Target, a DUF4252 domain-containing protein from Bacteroidota: MNIKKNLLTAILLTICSLGFAQDYKQNIAGEFTEYLNSIVNMEFEKSMGYITPEFFEIVPKAQMIQLMEQTFNNPAMEFEIKNPKILAIDVVQNIEDKYYSLLTYSNQMDIKMKSEEETEDEKKMRLNLLKVSFEQTFGIDNVKYNEETEFFEIQSQKEVYAISINGETDWKFLVIEKNQKVILEKILPKELSEKI

Starting design, an 85-residue minibinder: DDDFGKLLLRVLRRMAKSMPPPLKEIFRRLLDDDDDDDDDDDDDEELVKFFVMYVKLTVSAIVGGFYIDDDDDRRTAKDIFRRLR

The predicted pose of the binder on its target:
Amino acid sequence: MNIKKNLLTAILLTICSLGFAQDYKQNIAGEFTEYLNSIVNMEFEKSMGYITPEFFEIVPKAQMIQLMEQTFNNPAMEFEIKNPKILAIDVVQNIEDKYYSLLTYSNQMDIKMKSEEETEDEKKMRLNLLKVSFEQTFGIDNVKYNEETEFFEIQSQKEVYAISINGETDWKFLVIEKNQKVILEKILPKELSEKI
Amino acid sequence: DDDFGKLLLRVLRRMAKSMPPPLKEIFRRLLDDDDDDDDDDDDDEELVKFFVMYVKLTVSAIVGGFYIDDDDDRRTAKDIFRRLR
Repeated sequence: MNIKKNLLTAILLTICSLGFAQDYKQNIAGEFTEYLNSIVNMEFEKSMGYITPEFFEIVPKAQMIQLMEQTFNNPAMEFEIKNPKILAIDVVQNIEDKYYSLLTYSNQMDIKMKSEEETEDEKKMRLNLLKVSFEQTFGIDNVKYNEETEFFEIQSQKEVYAISINGETDWKFLVIEKNQKVILEKILPKELSEKI
Repeated sequence: DDDFGKLLLRVLRRMAKSMPPPLKEIFRRLLDDDDDDDDDDDDDEELVKFFVMYVKLTVSAIVGGFYIDDDDDRRTAKDIFRRLR
């Protein structure tokens, strides 16, 4: 006779856990979207507030802002970010009193790198050099060159750790770059850095 | 084929004009070191490695990632150099 009451209690606890997990993933998605928007809007000091603070012990914040300003204000480049999507947000892990969730996002990056005073052979070499460099960075199937617009059209997919002290709000982000394990070991717990 | 290295250097010199000043100066020094035709493809590979680093820094700034120089970039540069020939 008491079995039905115990089963209902177990189901309710499971539902509460699922509701909690859903709420934090919505916060991660919203805060990551605001991070990306701050970059696109060239609000670089605001965007630094979304990066995990431990990263700035390795790369000074002022150097990052300077790099972003020089890139976004470079007259030799035209670029546009299209179709940003969050593809996945993993179940959060509690490690050493911090909370970590791996998110995956994608976008299309269109980029044109200009050059002046070049011959046809120099242009061909430049475009081949750029194409191969982008292919090595993003994958050969993810890079196209549009001869009409002179843009490279690049599909990008990145993994990012969302990091919080409470597992619900105030998420800070650390983008995972391939072959940056030495830096990531200084910021991420060993359990996570080993997976990279 | 005698002109491949000269073409590559001209292209890289022209692209370096748009680099941020600290990177432009490093690249200029690498270019000065590569003027020895006898010194083989390793010097050209260092130039391509630096260019790949510049490309990665550029795309990282655009999408909010980070890049720091790594030995894998040297292997990438060797692959790119072979594909350009």

The site was largely helical. Binder helices 1 and 4 lay along the target helix spanning D121 to F138, where the nonpolar M125, L129 and L130 sat between acidic residues. Binder helix 3 reached target L67, T71 and the strand residues M77, F79, I81 and M109, and the following loop met target Y35, F55 and Q180. All structures, and every gain, loss or lack of change described here, were computed rather than measured.

## Candidate 1: Y67L

Y67L left predicted binding essentially unchanged. In the binder loop after helix 3, tyrosine had only grazed target Q180, while leucine hydrogen-bonded to it through the backbone. The ring appeared to contribute little, and the starting sequence remained the working design.

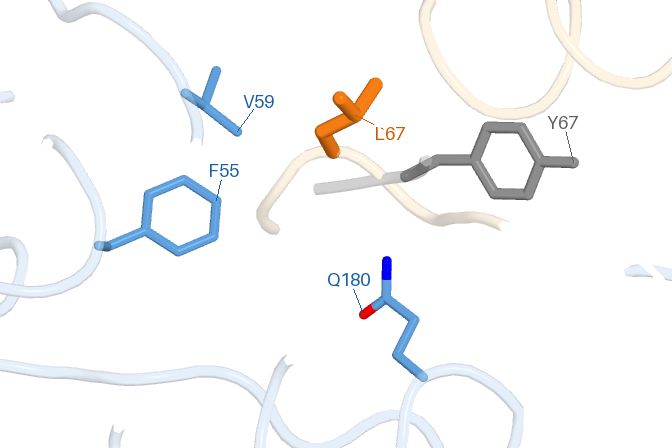
Y67L near target F55, V59 and Q180, with the old side chain in gray, the new one in orange and target residues in blue. The close-ups each come from a single predicted structure, whose polar contacts are dashed; the discussion ignores those that don't recur across predictions.

## Candidate 2: L12D

L12D was expected to reduce affinity sharply. The leucine in helix 1 had rested against target L129, whereas aspartate found no stable partner, and binder V59 also lost target M109. A carboxylate is costly to shield from water, which probably made it a poor neighbor for this nonpolar surface.

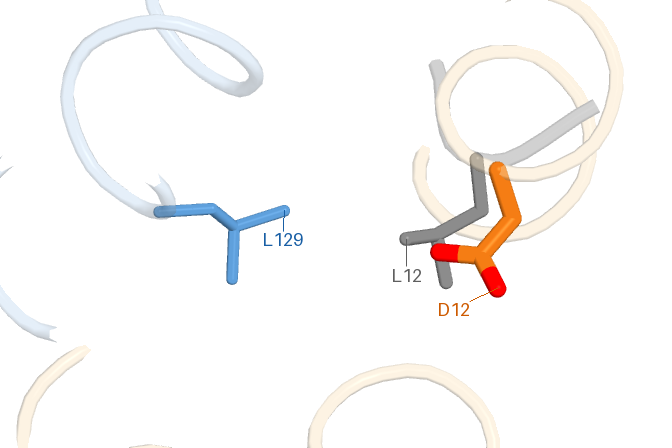
L12D beside target L129.

## Candidate 3: F51L

The calculation disfavored F51L. Phenylalanine in helix 3 had spanned target L129 and L130, but leucine reached only L129. Binder L8 replaced L12 against L129, and binder R14 lost its hydrogen bond to the target E116 backbone. The smaller side chain seemed to cover the patch less well.

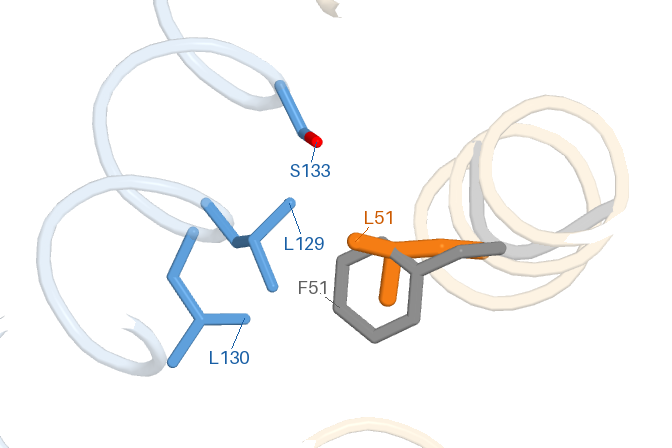
F51L with target L129, L130 and S133.

## Candidate 4: R14Y

With R14Y, the design was predicted to bind far worse. Arginine in helix 1 had formed a salt bridge with target E122 and hydrogen bonds to the backbone of E116 and E117. Tyrosine lay against S115 and E116 and kept the E116 bond, but lost the others, while binder Y54 left target M113. This acidic stretch appeared to need a positive charge opposite it.

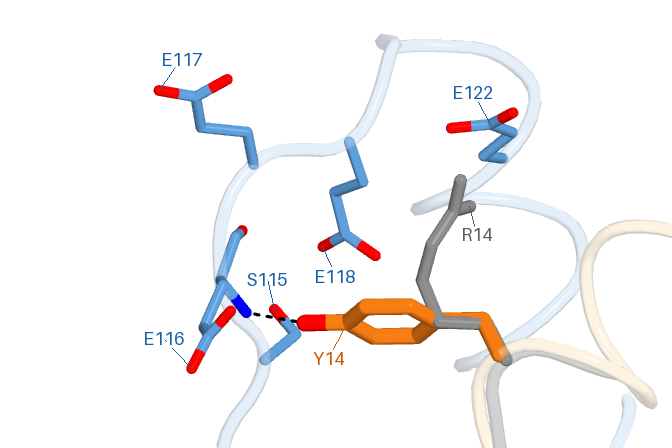
R14Y among target S115, E116, E117, E118 and E122.

## Candidate 5: F51Y

F51Y was expected to hurt binding. Tyrosine touched target L130 but not L129. Binder Y54 gained a hydrogen bond to target N74 but lost M113, and binder L12 and A61 lost target L129 and L67, respectively. Neither replacement at position 51 bridged the target leucines, suggesting that the unsubstituted ring fitted best.

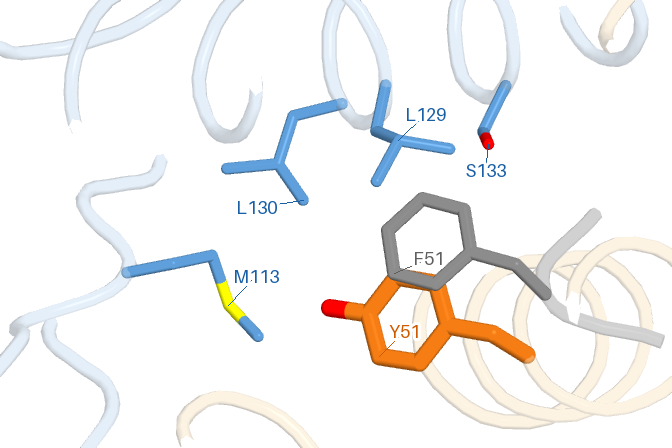
F51Y with target M113, L129, L130 and S133.

## Candidate 6: I62G

By the model, I62G made the design less likely to bind. Isoleucine near the end of helix 3 had nestled among target T71, F79, I81 and M109, whereas glycine only brushed F72, F79 and I81. Binder V63 and F66 picked up nonpolar contacts, although V63 lost its backbone hydrogen bond to target Y105. Removing the side chain probably left a hydrophobic pocket unfilled, and glycine may also have loosened the helix.

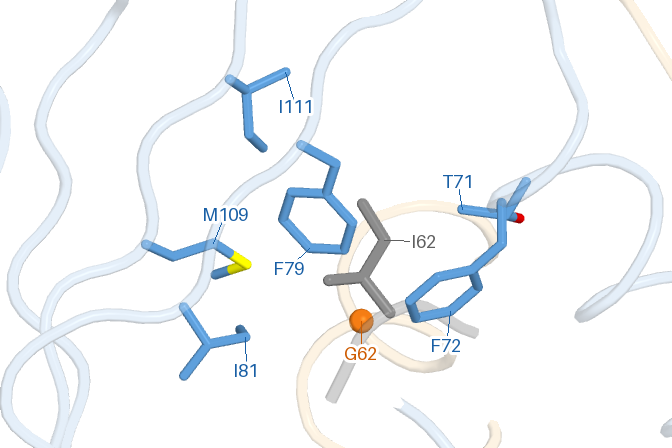
I62G amid target T71, F72, F79, I81, M109 and I111.

## Candidate 7: A61L

A61L was expected to enhance affinity, and it entered the working design. Alanine in helix 3 had contacted target L67, M68 and T71; leucine kept L67 and T71. Elsewhere, binder S60 gained a hydrogen bond to target E177, and binder F66 and Y67 settled against target V59 and Q180, though R14 lost its E116 bond. Leucine acquired no new partner itself, so the benefit may have come from burying more nonpolar surface or from these nearby adjustments.

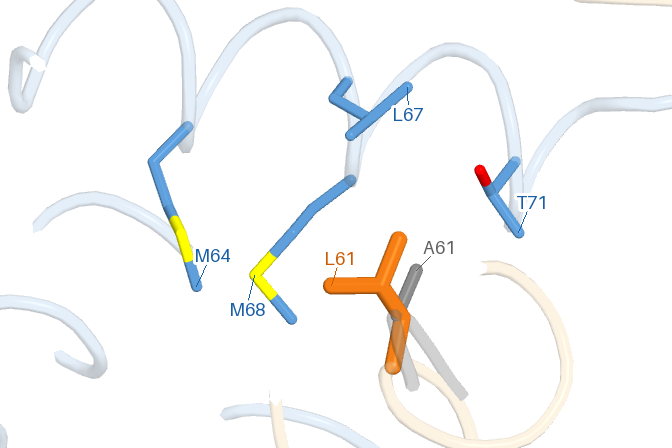
A61L facing target M64, L67, M68 and T71.

## Candidate 8: R10D and D72E

Together, R10D and D72E made no appreciable difference to predicted binding and were not retained. In helix 1, the salt bridge from position 10 to target E122 gave way to neighboring negative charges. In helix 4, glutamate lost the contact that aspartate had made with target N179. Binder R14 regained its bond to the target E116 backbone, which may have compensated. R10 seemed less important than R14, although it was not changed alone.

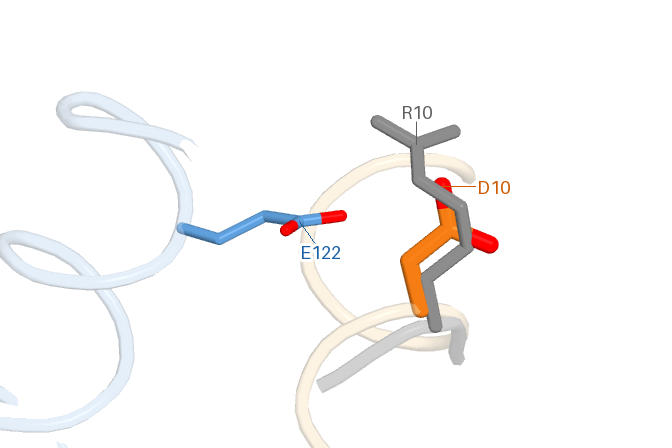
R10D beside target E122.

## Candidate 9: M15L and D72T

The calculation was indifferent to M15L combined with D72T, and the working design stayed as it was. Leucine in helix 1 kept methionine's contact with target R126 but not with M113, and threonine did not engage target N179. Both candidates altered at position 72 had thus lost N179 without an evident penalty, suggesting a peripheral contact.

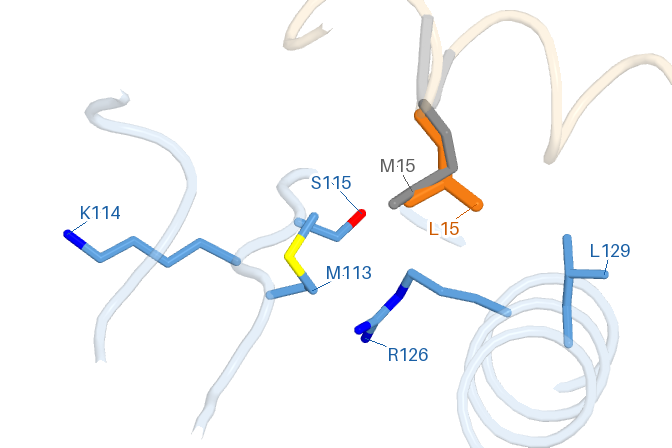
M15L with target M113, K114, S115, R126 and L129.

## Candidate 10: V59R and L61F

The helix 3 pair V59R and L61F was strongly disfavored by the calculation. Binder V59 had sat against target M109, F134 and F138. Arginine kept F138, touched T137 and formed a salt bridge with E177, but gave up M109 and F134 and approached the positive K158. Phenylalanine at position 61 kept target T71 and lost L67, while binder F51 and Y54 also lost contacts. Charge in a nonpolar pocket, an oversized ring, or both could have been responsible.

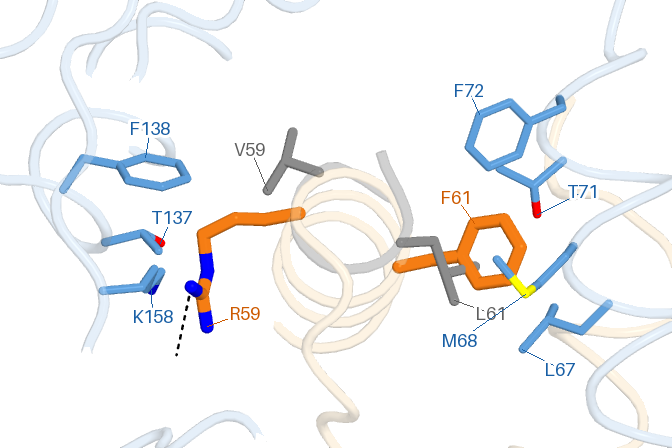
V59R and L61F with target L67, M68, T71, F72, T137, F138 and K158.

## Candidate 11: S18Q and V63D

The design carrying S18Q and V63D was predicted to bind better, and both mutations joined A61L in the working design. At the end of helix 1, glutamine exchanged serine's backbone hydrogen bond with target N74 for contact with A76 and a bond to the K114 backbone. At the end of helix 3, aspartate hydrogen-bonded to target N107 and S156, replacing valine's backbone bond to Y105. Binder L61 also gained target F72, and F66 gained target L67. Unlike the aspartate at position 12, this one had polar partners, but the gain could not be assigned to either mutation alone.

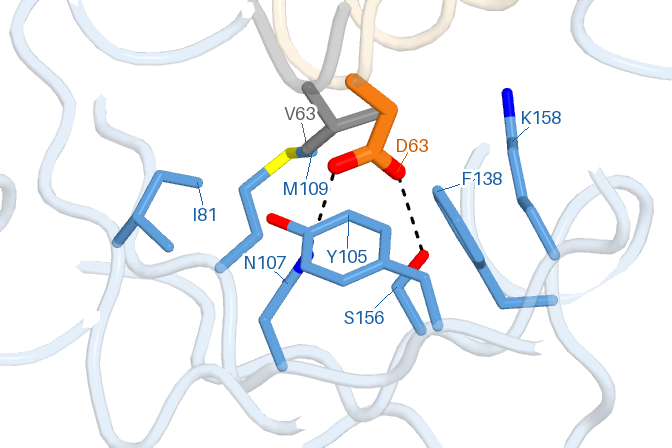
V63D near target Y105, N107, M109, S156 and K158.

## Candidate 12: L23H

L23H was expected to reduce affinity. Leucine in helix 2 had no persistent target contact, and histidine barely reached target L67. Binder P20, P21 and Y54 lost target L67, Q70 and M113, respectively, while R14 and Q18 gained contacts. Position 23's own contacts did not explain the result, which may have reflected a shift around helix 2.

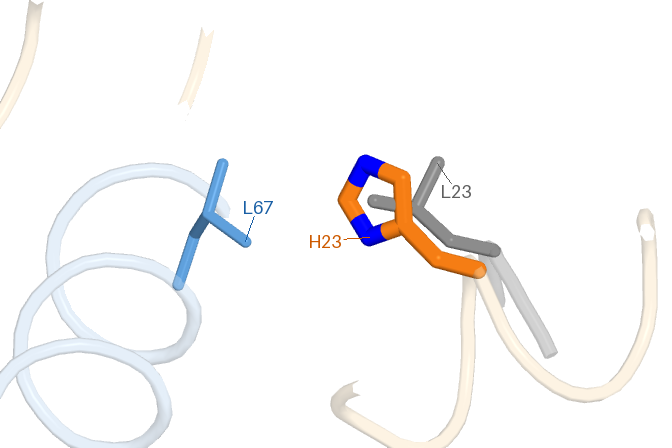
L23H near target L67.

## Candidate 13: P22A and L23H

Pairing P22A with L23H was expected neither to help nor to hurt, and the pair was not kept. Proline had only skimmed target Q70, but alanine lay against Q66, L67 and Q70, with a backbone hydrogen bond to Q70. Binder H23 now rested on target L67, and binder I26 met target V59, Q63 and L67, although P20 and P21 again lost their contacts. Compared with L23H alone, P22A appeared to offset the penalty, perhaps by letting helix 2 settle against the target.

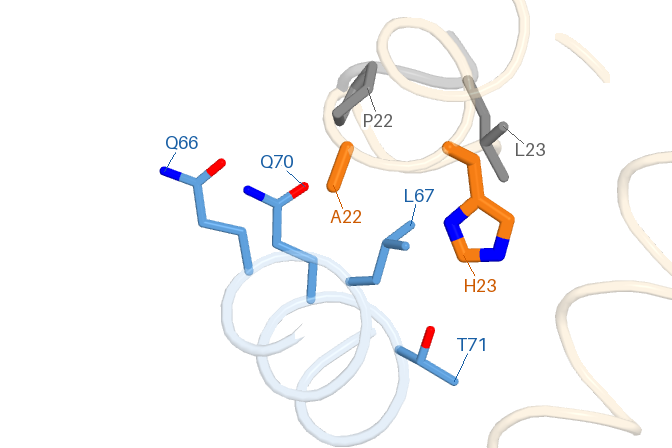
P22A and L23H with target Q66, L67, Q70 and T71, the old binder overlaid on the new pose.

## Candidate 14: R14K

Predicted affinity held steady with R14K, so arginine stayed. Lysine preserved both the salt bridge to target E122 and the hydrogen bond to the E117 backbone. Set against R14Y, this suggested that a long, positively charged side chain mattered more than arginine specifically.

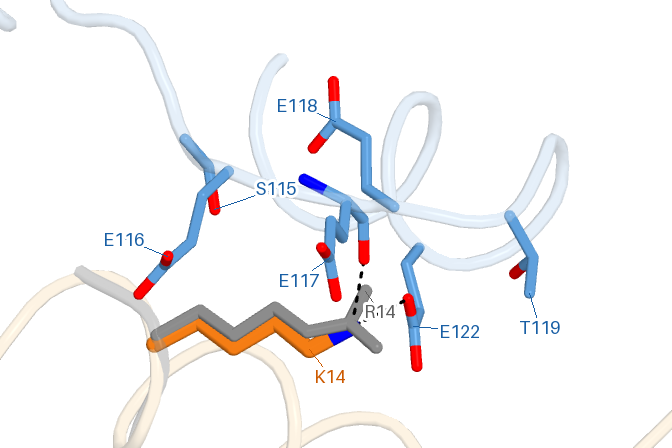
R14K with target S115, E116, E117, E118, T119 and E122.

## Candidate 15: R14K and S60A

R14K with S60A was about as likely to bind, by the model, as the working design, and was not adopted. Lysine again held target E117 and E122. In helix 3, serine and alanine alike only grazed target K158 and E177. Since R14K alone was neutral, the serine hydroxyl appeared dispensable.

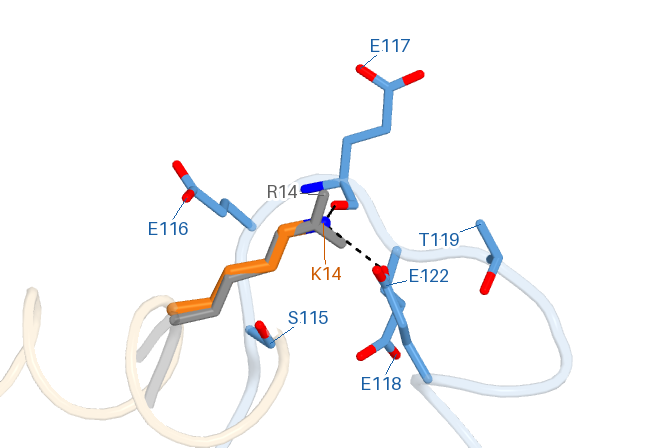
R14K beside target E116, E117, E118 and E122.

## The final design and the target's preferences

The best design was candidate 11, carrying S18Q, A61L and V63D: DDDFGKLLLRVLRRMAKQMPPPLKEIFRRLLDDDDDDDDDDDDDEELVKFFVMYVKLTVSLIDGGFYIDDDDDRRTAKDIFRRLR

It was predicted to bind better than the starting design, with a confidently modelled interface.

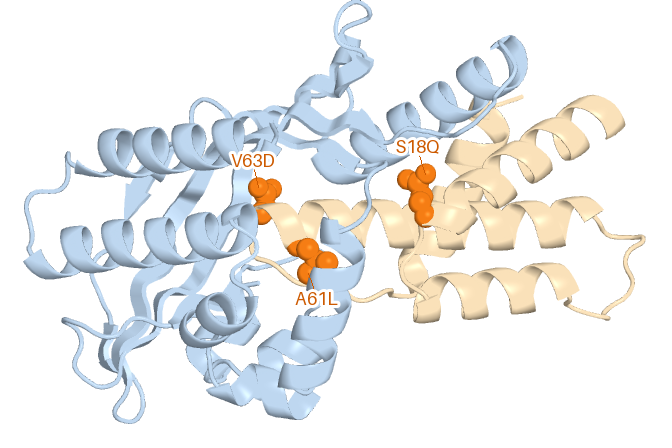
The final complex, with the target in pale blue, the binder in pale orange and side chains differing from the start as orange spheres.

The predictions favored a hydrophobic center: binder L12 and F51 against target L129, with F51 also covering L130, I62 in the pocket formed by target F79, I81 and M109, and leucine rather than alanine at position 61 against target L67 and T71. Binder V59 occupied the adjoining nonpolar surface, although it was never changed alone. Around this center, they favored arginine or lysine at binder position 14 for target E122 and, as a pair, the hydrogen-bonding Q18 and D63. Binder positions 10, 15, 60, 67 and 72 tolerated the substitutions tried, mostly in combination.

The calculations argued against aspartate at binder position 12, tyrosine at 14, leucine or tyrosine at 51, glycine at 62, histidine at 23 without P22A, and V59R combined with L61F. Overall, they favored closely fitted nonpolar side chains on the target's hydrophobic surfaces, with charges placed where polar partners were within reach.